Sequence changes in a minibinder directed at a Zhenhengia yiwuensis phage protein

The target was a phage protein from Zhenhengia yiwuensis, or possibly one domain of it.

Target sequence: MSMKYFITLDEEFNIGMLLESPYEPEGDYIEVSYEEYIQARQYAKFNPETRVFTETLKLEPIVSPHEKMTEGIKNSVETTSEDTLTAMELHMDTNTKVETSQSDVLLLMEMFVMLDEKLNQLLKPKQA

Starting binder sequence: SSPEIPGLINEIAKNMRAISALIDEALALPDEDEDKEEQIAHILRLYANLIGKIRKLFEMLAQ

Folding the sequences together gives this model.
Amino acid sequence: MSMKYFITLDEEFNIGMLLESPYEPEGDYIEVSYEEYIQARQYAKFNPETRVFTETLKLEPIVSPHEKMTEGIKNSVETTSEDTLTAMELHMDTNTKVETSQSDVLLLMEMFVMLDEKLNQLLKPKQA
Amino acid sequence: SSPEIPGLINEIAKNMRAISALIDEALALPDEDEDKEEQIAHILRLYANLIGKIRKLFEMLAQ
């Protein structure tokens, strides 16, 4: 199966989604080479005319009212996210040998909790 | 396996931020907007893809 590689860009050329797929995804995706896809993991911006990457990527948490973040996460976690978080914690406990990635993985877990909270807000149509 | 882990972490983080932005856009749509249901379906497909990448990451970490 021949995989193709895609990214999205915003109006300021910030890289958004990275998708690998045998088919063209729906939306405003730009097809890139495999080499460009690997670079897209490392950089924040891509100019599609010059095909130049700029600005080194820094991992950042998903934006939320910071002072409420820990309480909001705990109060808004739903069953699917709890199962996923439990699986992540179990894997971390049983597999201890990727030390250089541990802090980044913990950041991903925090980001996942925030993302799931937002998704639950979107899927709860009760507005009162 | 090892050399791919940092890249996959960065990819997952980027996808999470992009999906978060899409959720913010969908939350801003009125509930009766026809595009809102389509946007939610799109977000759910991307979320499922993200879960697959996260599982792949943890499988690689388990090796």

All structures and binding effects described here were predicted computationally, and none was measured.

The first variant carried Met16Glu in helix 1 of the binder, where the methionine had rested against target Met111, Phe112 and Leu115. It ranked about level with the starting design, which remained the baseline. The glutamate lay against target Leu108, Met111 and Leu115. Its methylene groups may have preserved enough nonpolar contact to offset the cost of placing a charge on this hydrophobic surface.

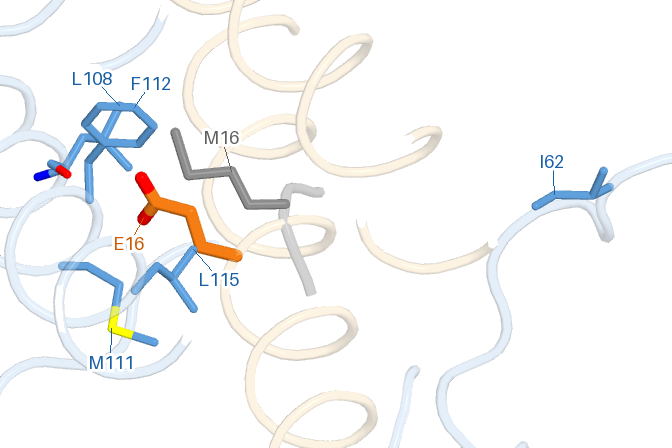
Binder change Met16Glu, with the old side chain in gray, the new one in orange, and target Ile62, Leu108, Met111, Phe112 and Leu115 in blue. Throughout, dashed lines are the polar contacts of just the one model drawn; some don't hold up in repeat predictions, and the text doesn't count them.

Ile40Thr placed a smaller, more polar residue in binder helix 2, at a position touching target Leu122. Predicted affinity increased, and the variant became the baseline. The threonine still touched Leu122, while farther away binder Glu11 added packing to its salt bridge with target Arg41. The local contacts offered no clear explanation for the gain.

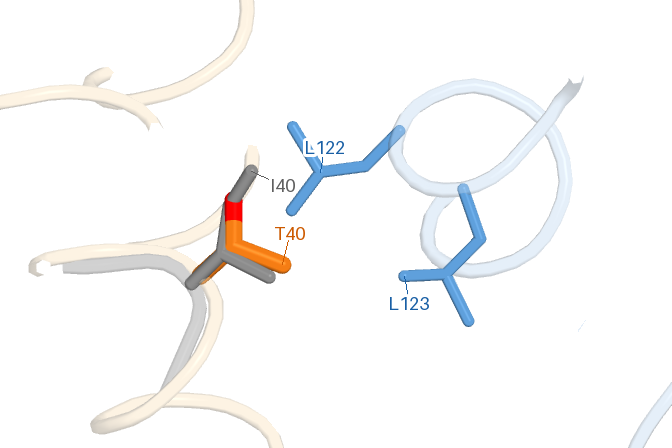
Binder change Ile40Thr beside target Leu122 and Leu123.

Pro6Gln replaced a proline early in binder helix 1 that had no consistent contact with the target. The ranking was essentially unchanged, and the proline was kept. The glutamine only grazed target Asp104, but the binder shifted, so that its Asn10 left target Arg41 and Leu57 for Gly16, and its Ile9 and Ala13 met target Met17. These gains and losses may have roughly cancelled.

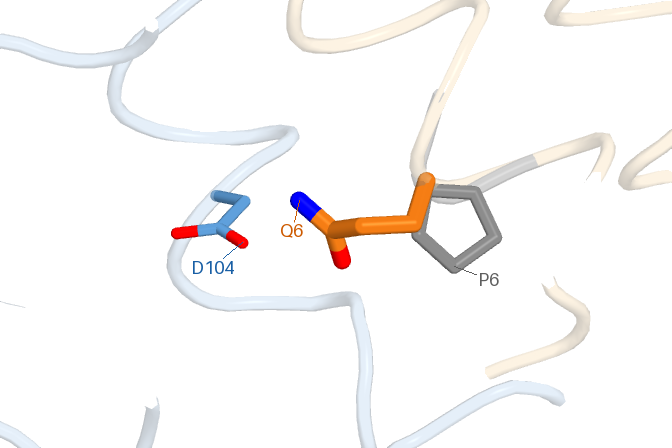
Binder change Pro6Gln near target Asp104, with the previous binder superimposed on the new pose.

Leu44Ala shortened a side chain in binder helix 2 that had lain against target Leu119 and Leu123. The change was expected to have little effect on affinity and was not adopted. The alanine made no lasting contact with the target, which suggested that the leucine's packing contributed little. A residue can evidently sit in the modelled interface without being essential to it.

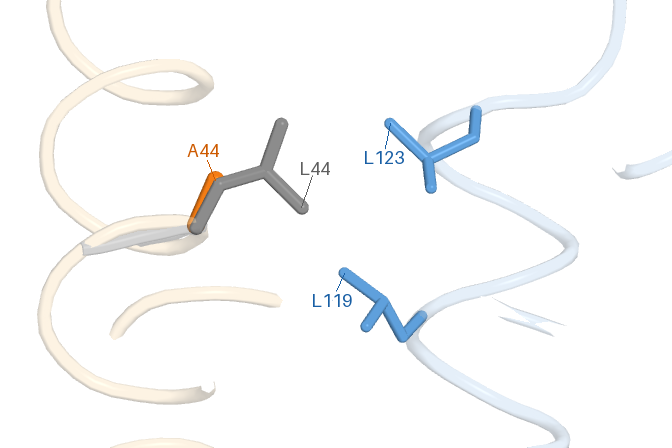
Binder change Leu44Ala with target Leu119 and Leu123.

Lys14Arg exchanged one positive residue for another in binder helix 1. The lysine had run alongside target Leu18 and Leu57 and donated hydrogen bonds to the backbone of target Ala40 and Tyr43. This variant ranked lower, so the lysine stayed. The arginine retained those contacts and also reached target Ile15 and Gly16, hydrogen bonding to the Ile15 backbone. However, binder Lys53 lost its hydrogen bond to the backbone of target Leu18, and binder Asn10 and Ala18 lost packing against target Arg41 and Gly16, respectively. The bulkier guanidinium group was probably accommodated at the expense of the surrounding interface.

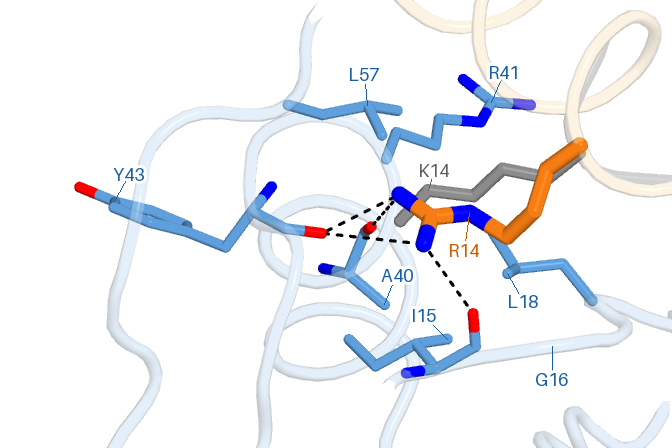
Binder change Lys14Arg among target Ile15, Gly16, Leu18, Ala40, Arg41, Tyr43 and Leu57.

One helical turn earlier in the binder, Asn10Lys replaced an asparagine that had hydrogen bonded to the backbone of target Arg41 and touched both Arg41 and Leu57. It was predicted to weaken binding and was discarded. The binder moved, leaving the lysine with only marginal contact to target Asp10, and binder Glu11 separated from target Leu18 and Tyr37. A long, positive side chain was probably a poor substitute for a short amide next to the target's arginine, and new contacts between binder Arg17 and target Ile15 apparently did not compensate.

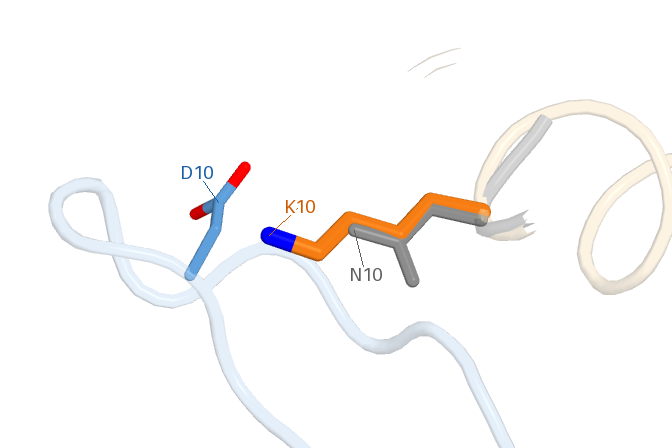
Binder change Asn10Lys near target Asp10, with the previous binder overlaid on the new pose.

Leu8Val altered a residue of binder helix 1 that had only brushed target Arg41. Predicted affinity stayed about the same, and the baseline was retained. The valine was similarly peripheral, consistent with a minor role for this side chain. Elsewhere, binder Lys53 gained a hydrogen bond to target Tyr37, while binder Asn10 and Ser20 lost some packing.

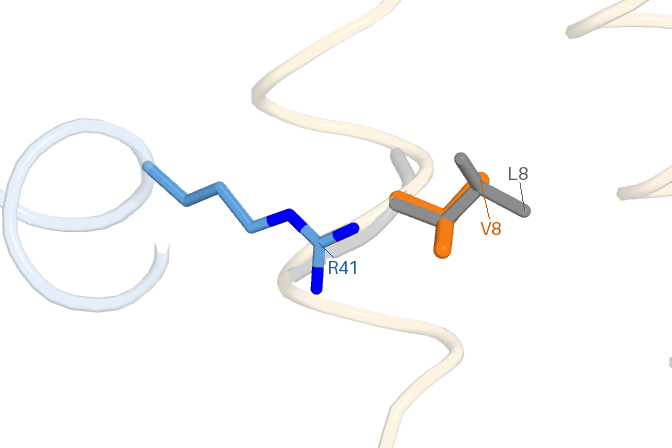
Binder change Leu8Val next to target Arg41.

In binder helix 2, Tyr47Arg replaced a tyrosine that had hydrogen bonded to target Ser81 and Asp116 and leaned on target Phe112, Leu115 and Leu119. The variant was expected to be a stronger binder and became the baseline. The arginine gave up the ring's packing but kept the hydrogen bond to Ser81 and formed a salt bridge with Asp116. Nonpolar contacts also rearranged, with binder Ile19 reaching target Met17 and binder Ile23 reaching target Leu115. Pairing a positive charge with the target's aspartate plausibly outweighed the lost aromatic contacts.

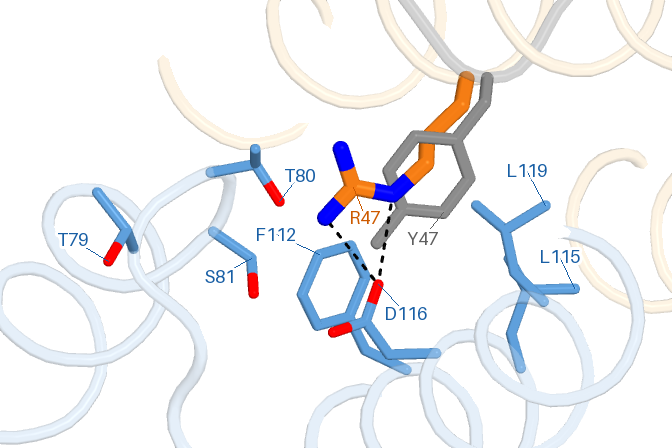
Binder change Tyr47Arg with target Thr79, Thr80, Ser81, Phe112, Leu115, Asp116 and Leu119.

Ser2Asn and Arg47Pro were introduced together. Binder Ser2 lay in a loop with no stable target partner, whereas binder Arg47 engaged target Ser81 and Asp116. Predicted affinity decreased, and neither change was kept. Neither new residue held a contact with the target, and binder Ile51 lost its packing against target Phe112. Proline cannot form the salt bridge and tends to distort helices, making it the likelier cause, although the changes were not tested separately.

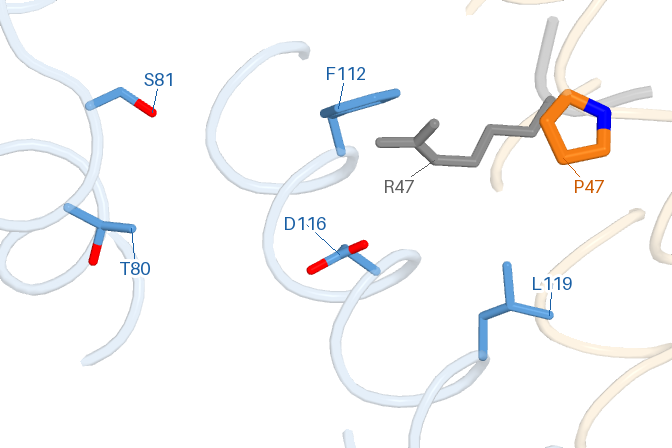
Binder change Arg47Pro with target Thr80, Ser81, Phe112, Asp116 and Leu119.

Ala18Ser added a hydroxyl group where binder helix 1 sat against Gly16 and Met17 of a target strand. The variant ranked alongside the baseline and was not carried forward. The serine preserved this packing and hydrogen bonded to the backbone of both residues, but binder Lys53 lost its bond to the backbone of target Leu18. That loss, or the cost of stripping water from the hydroxyl, may have offset the new bonds.

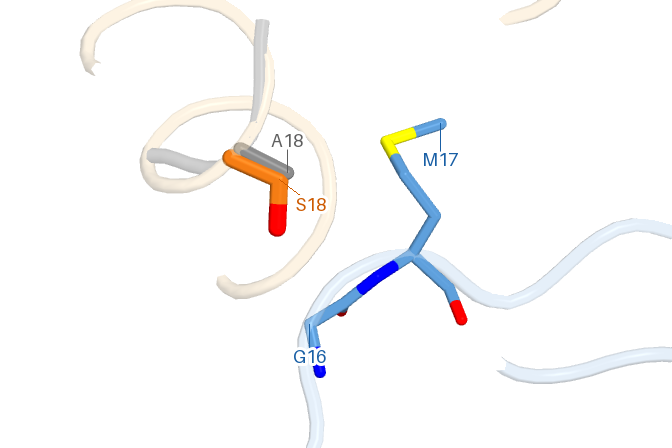
Binder change Ala18Ser against target Gly16 and Met17.

The next variant combined Ala13Tyr in binder helix 1 with Lys56Arg in helix 2. The alanine had touched target Met111, and the lysine had made no persistent target contact. Together the changes were predicted to strengthen binding, and both entered the baseline. The tyrosine spread across target Leu57, Leu59, Leu107 and Met111 and hydrogen bonded to the backbone of target Glu60, while the arginine formed a salt bridge with target Glu20. Filling a hydrophobic space beyond alanine's reach and adding a charge pair could each have helped, so the gain could not be assigned to either alone.

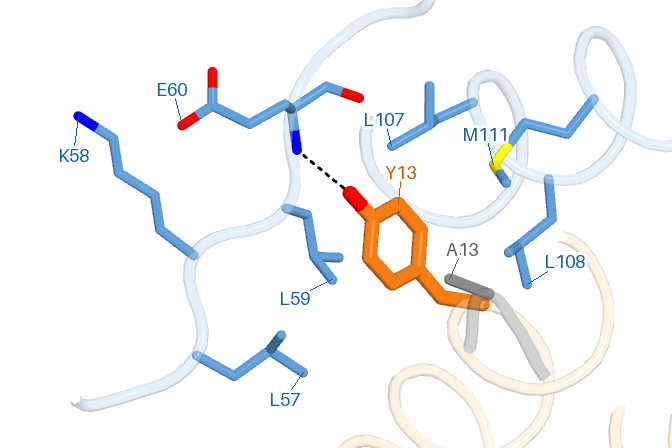
Binder change Ala13Tyr among target Leu57, Lys58, Leu59, Glu60, Leu107, Leu108 and Met111.

Leu27Met lay near the end of binder helix 1, where the leucine had contacted target Gln121 and Leu122. No appreciable change in affinity was predicted, and the leucine remained. The methionine touched the same residues, suggesting that either nonpolar side chain could serve. The salt bridge between binder Arg56 and target Glu20 disappeared without an evident penalty, a hint that it was dispensable.

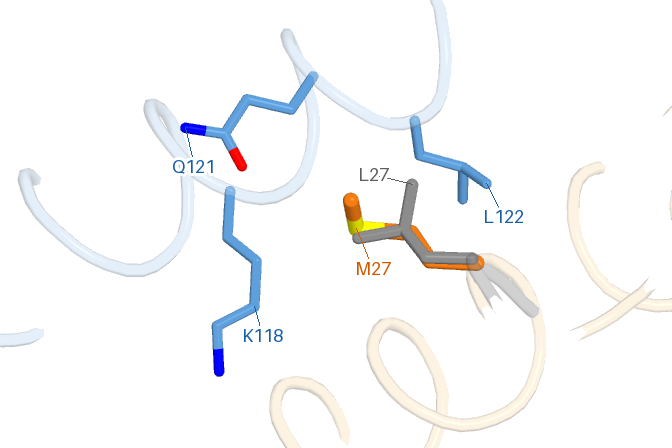
Binder change Leu27Met beside target Lys118, Gln121 and Leu122.

Ile9Glu put an acidic residue in binder helix 1 where the isoleucine had rested on target Asp104 and Leu108. This change was expected to reduce affinity and was dropped. The glutamate maintained contact with Leu108 but brought its carboxylate close to that of Asp104. Repulsion between the negative charges was the likely reason, perhaps compounded by the loss of hydrophobic surface.

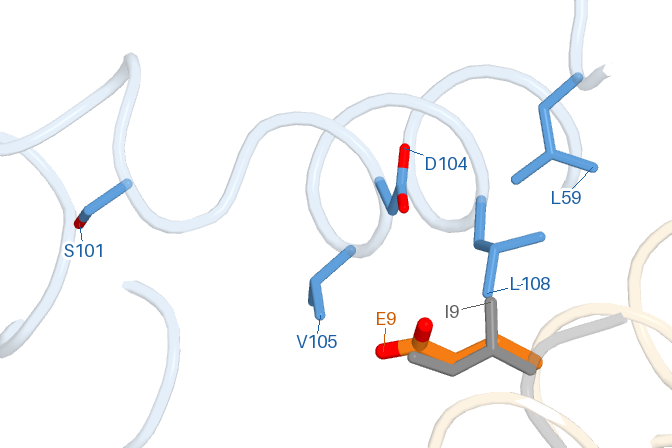
Binder change Ile9Glu with target Leu59, Ser101, Asp104, Val105 and Leu108.

Lys14Glu reversed the charge of the binder lysine that lay against target Leu18 and Leu57 and bonded to the backbone of target Ala40 and Tyr43. The variant ranked far lower than the baseline and was rejected. The glutamate found no stable partner, and the pose changed: binder Ile9 lost its packing against target Leu108, binder Asn10 lost its hydrogen bond to target Arg41, and helix 2 met target Ile73 and Val77. A carboxylate cannot donate hydrogen bonds to backbone carbonyls. Taken with Lys14Arg, the result suggested that this site favored both the positive charge and the slender shape of lysine.

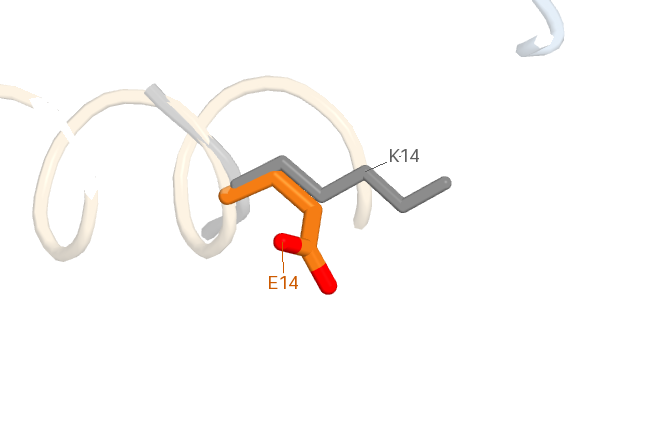
Binder change Lys14Glu, with the previous binder superimposed on the new pose and no target residue near enough to be drawn.

Met16Ile introduced a branched side chain in binder helix 1, where the methionine now touched target Leu108, Met111 and Phe112. The change was expected to enhance affinity and was taken into the baseline. The isoleucine kept those partners and added target Leu115, and binder Tyr13 also reached target Leu108. Salt bridges from binder Glu4 and Arg56 to target Arg41 and Glu20, respectively, were lost. Since glutamate had been tolerated here in the starting design, the advantage probably reflected a fuller fit by the less flexible isoleucine more than hydrophobicity alone.

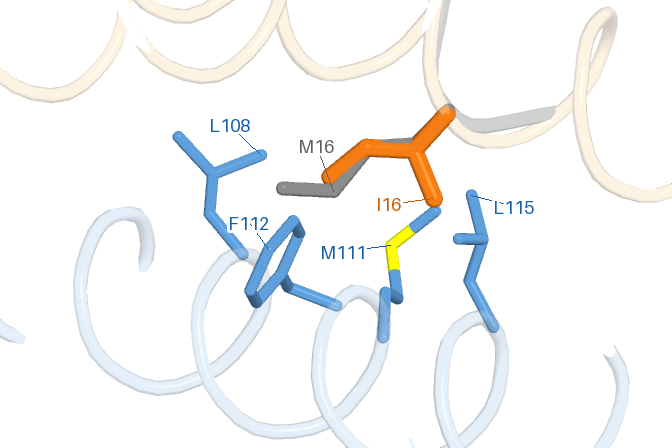
Binder change Met16Ile against target Leu108, Met111, Phe112 and Leu115.

Gly7Trp added a large aromatic side chain to binder helix 1, where the glycine had made only glancing contact with target Arg41. Predicted affinity decreased sharply, and the glycine was retained. The tryptophan merely skimmed target Arg41 and Gln42, and binder Arg45 lost its salt bridge with target Glu26. The ring may have hindered the seating of the helix, but the contacts did not account for the size of the effect.

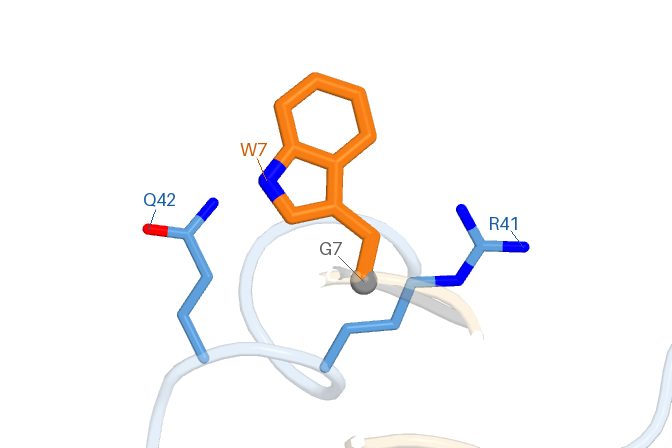
Binder change Gly7Trp near target Arg41 and Gln42.

The best design overall carried Ala13Tyr, Met16Ile, Ile40Thr, Tyr47Arg and Lys56Arg. It ranked far higher than the starting design, and its interface was predicted with confidence.

Final binder sequence: SSPEIPGLINEIYKNIRAISALIDEALALPDEDEDKEEQTAHILRLRANLIGKIRRLFEMLAQ

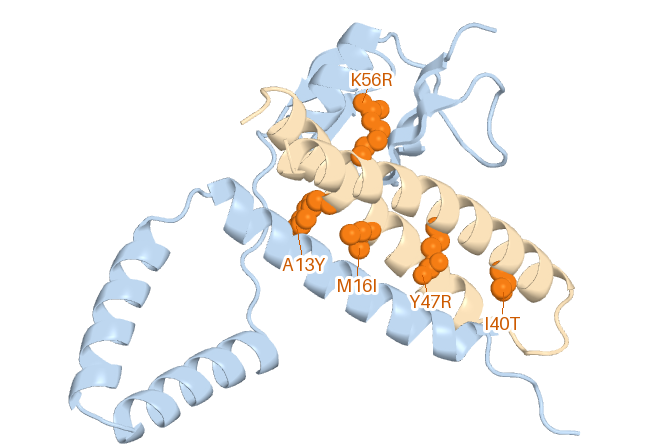
The whole final complex, with the target in pale blue, the binder in pale orange and the side chains that differ from the starting design as orange spheres.

Overall, the predictions favored a binder that joined precise polar contacts to a well-fitted hydrophobic face. On the polar side, they favored asparagine at binder position 10 and lysine at position 14, both hydrogen bonding to the target backbone between Ala40 and Tyr43, and arginine at position 47, opposite target Asp116. Along the target helix bearing Leu108, Met111, Phe112 and Leu115, they favored isoleucine at binder positions 9 and 16. Binder Tyr13 extended this packing, although it was assessed only together with Arg56, and threonine was preferred to isoleucine at position 40 for reasons that remained unclear. Binder positions 6, 8, 18, 27 and 44 tolerated the substitutions tried. The predictions disfavored a negative charge at binder position 9 or 14, the larger arginine at 14, lysine at 10, tryptophan at 7 and, most likely, proline at 47.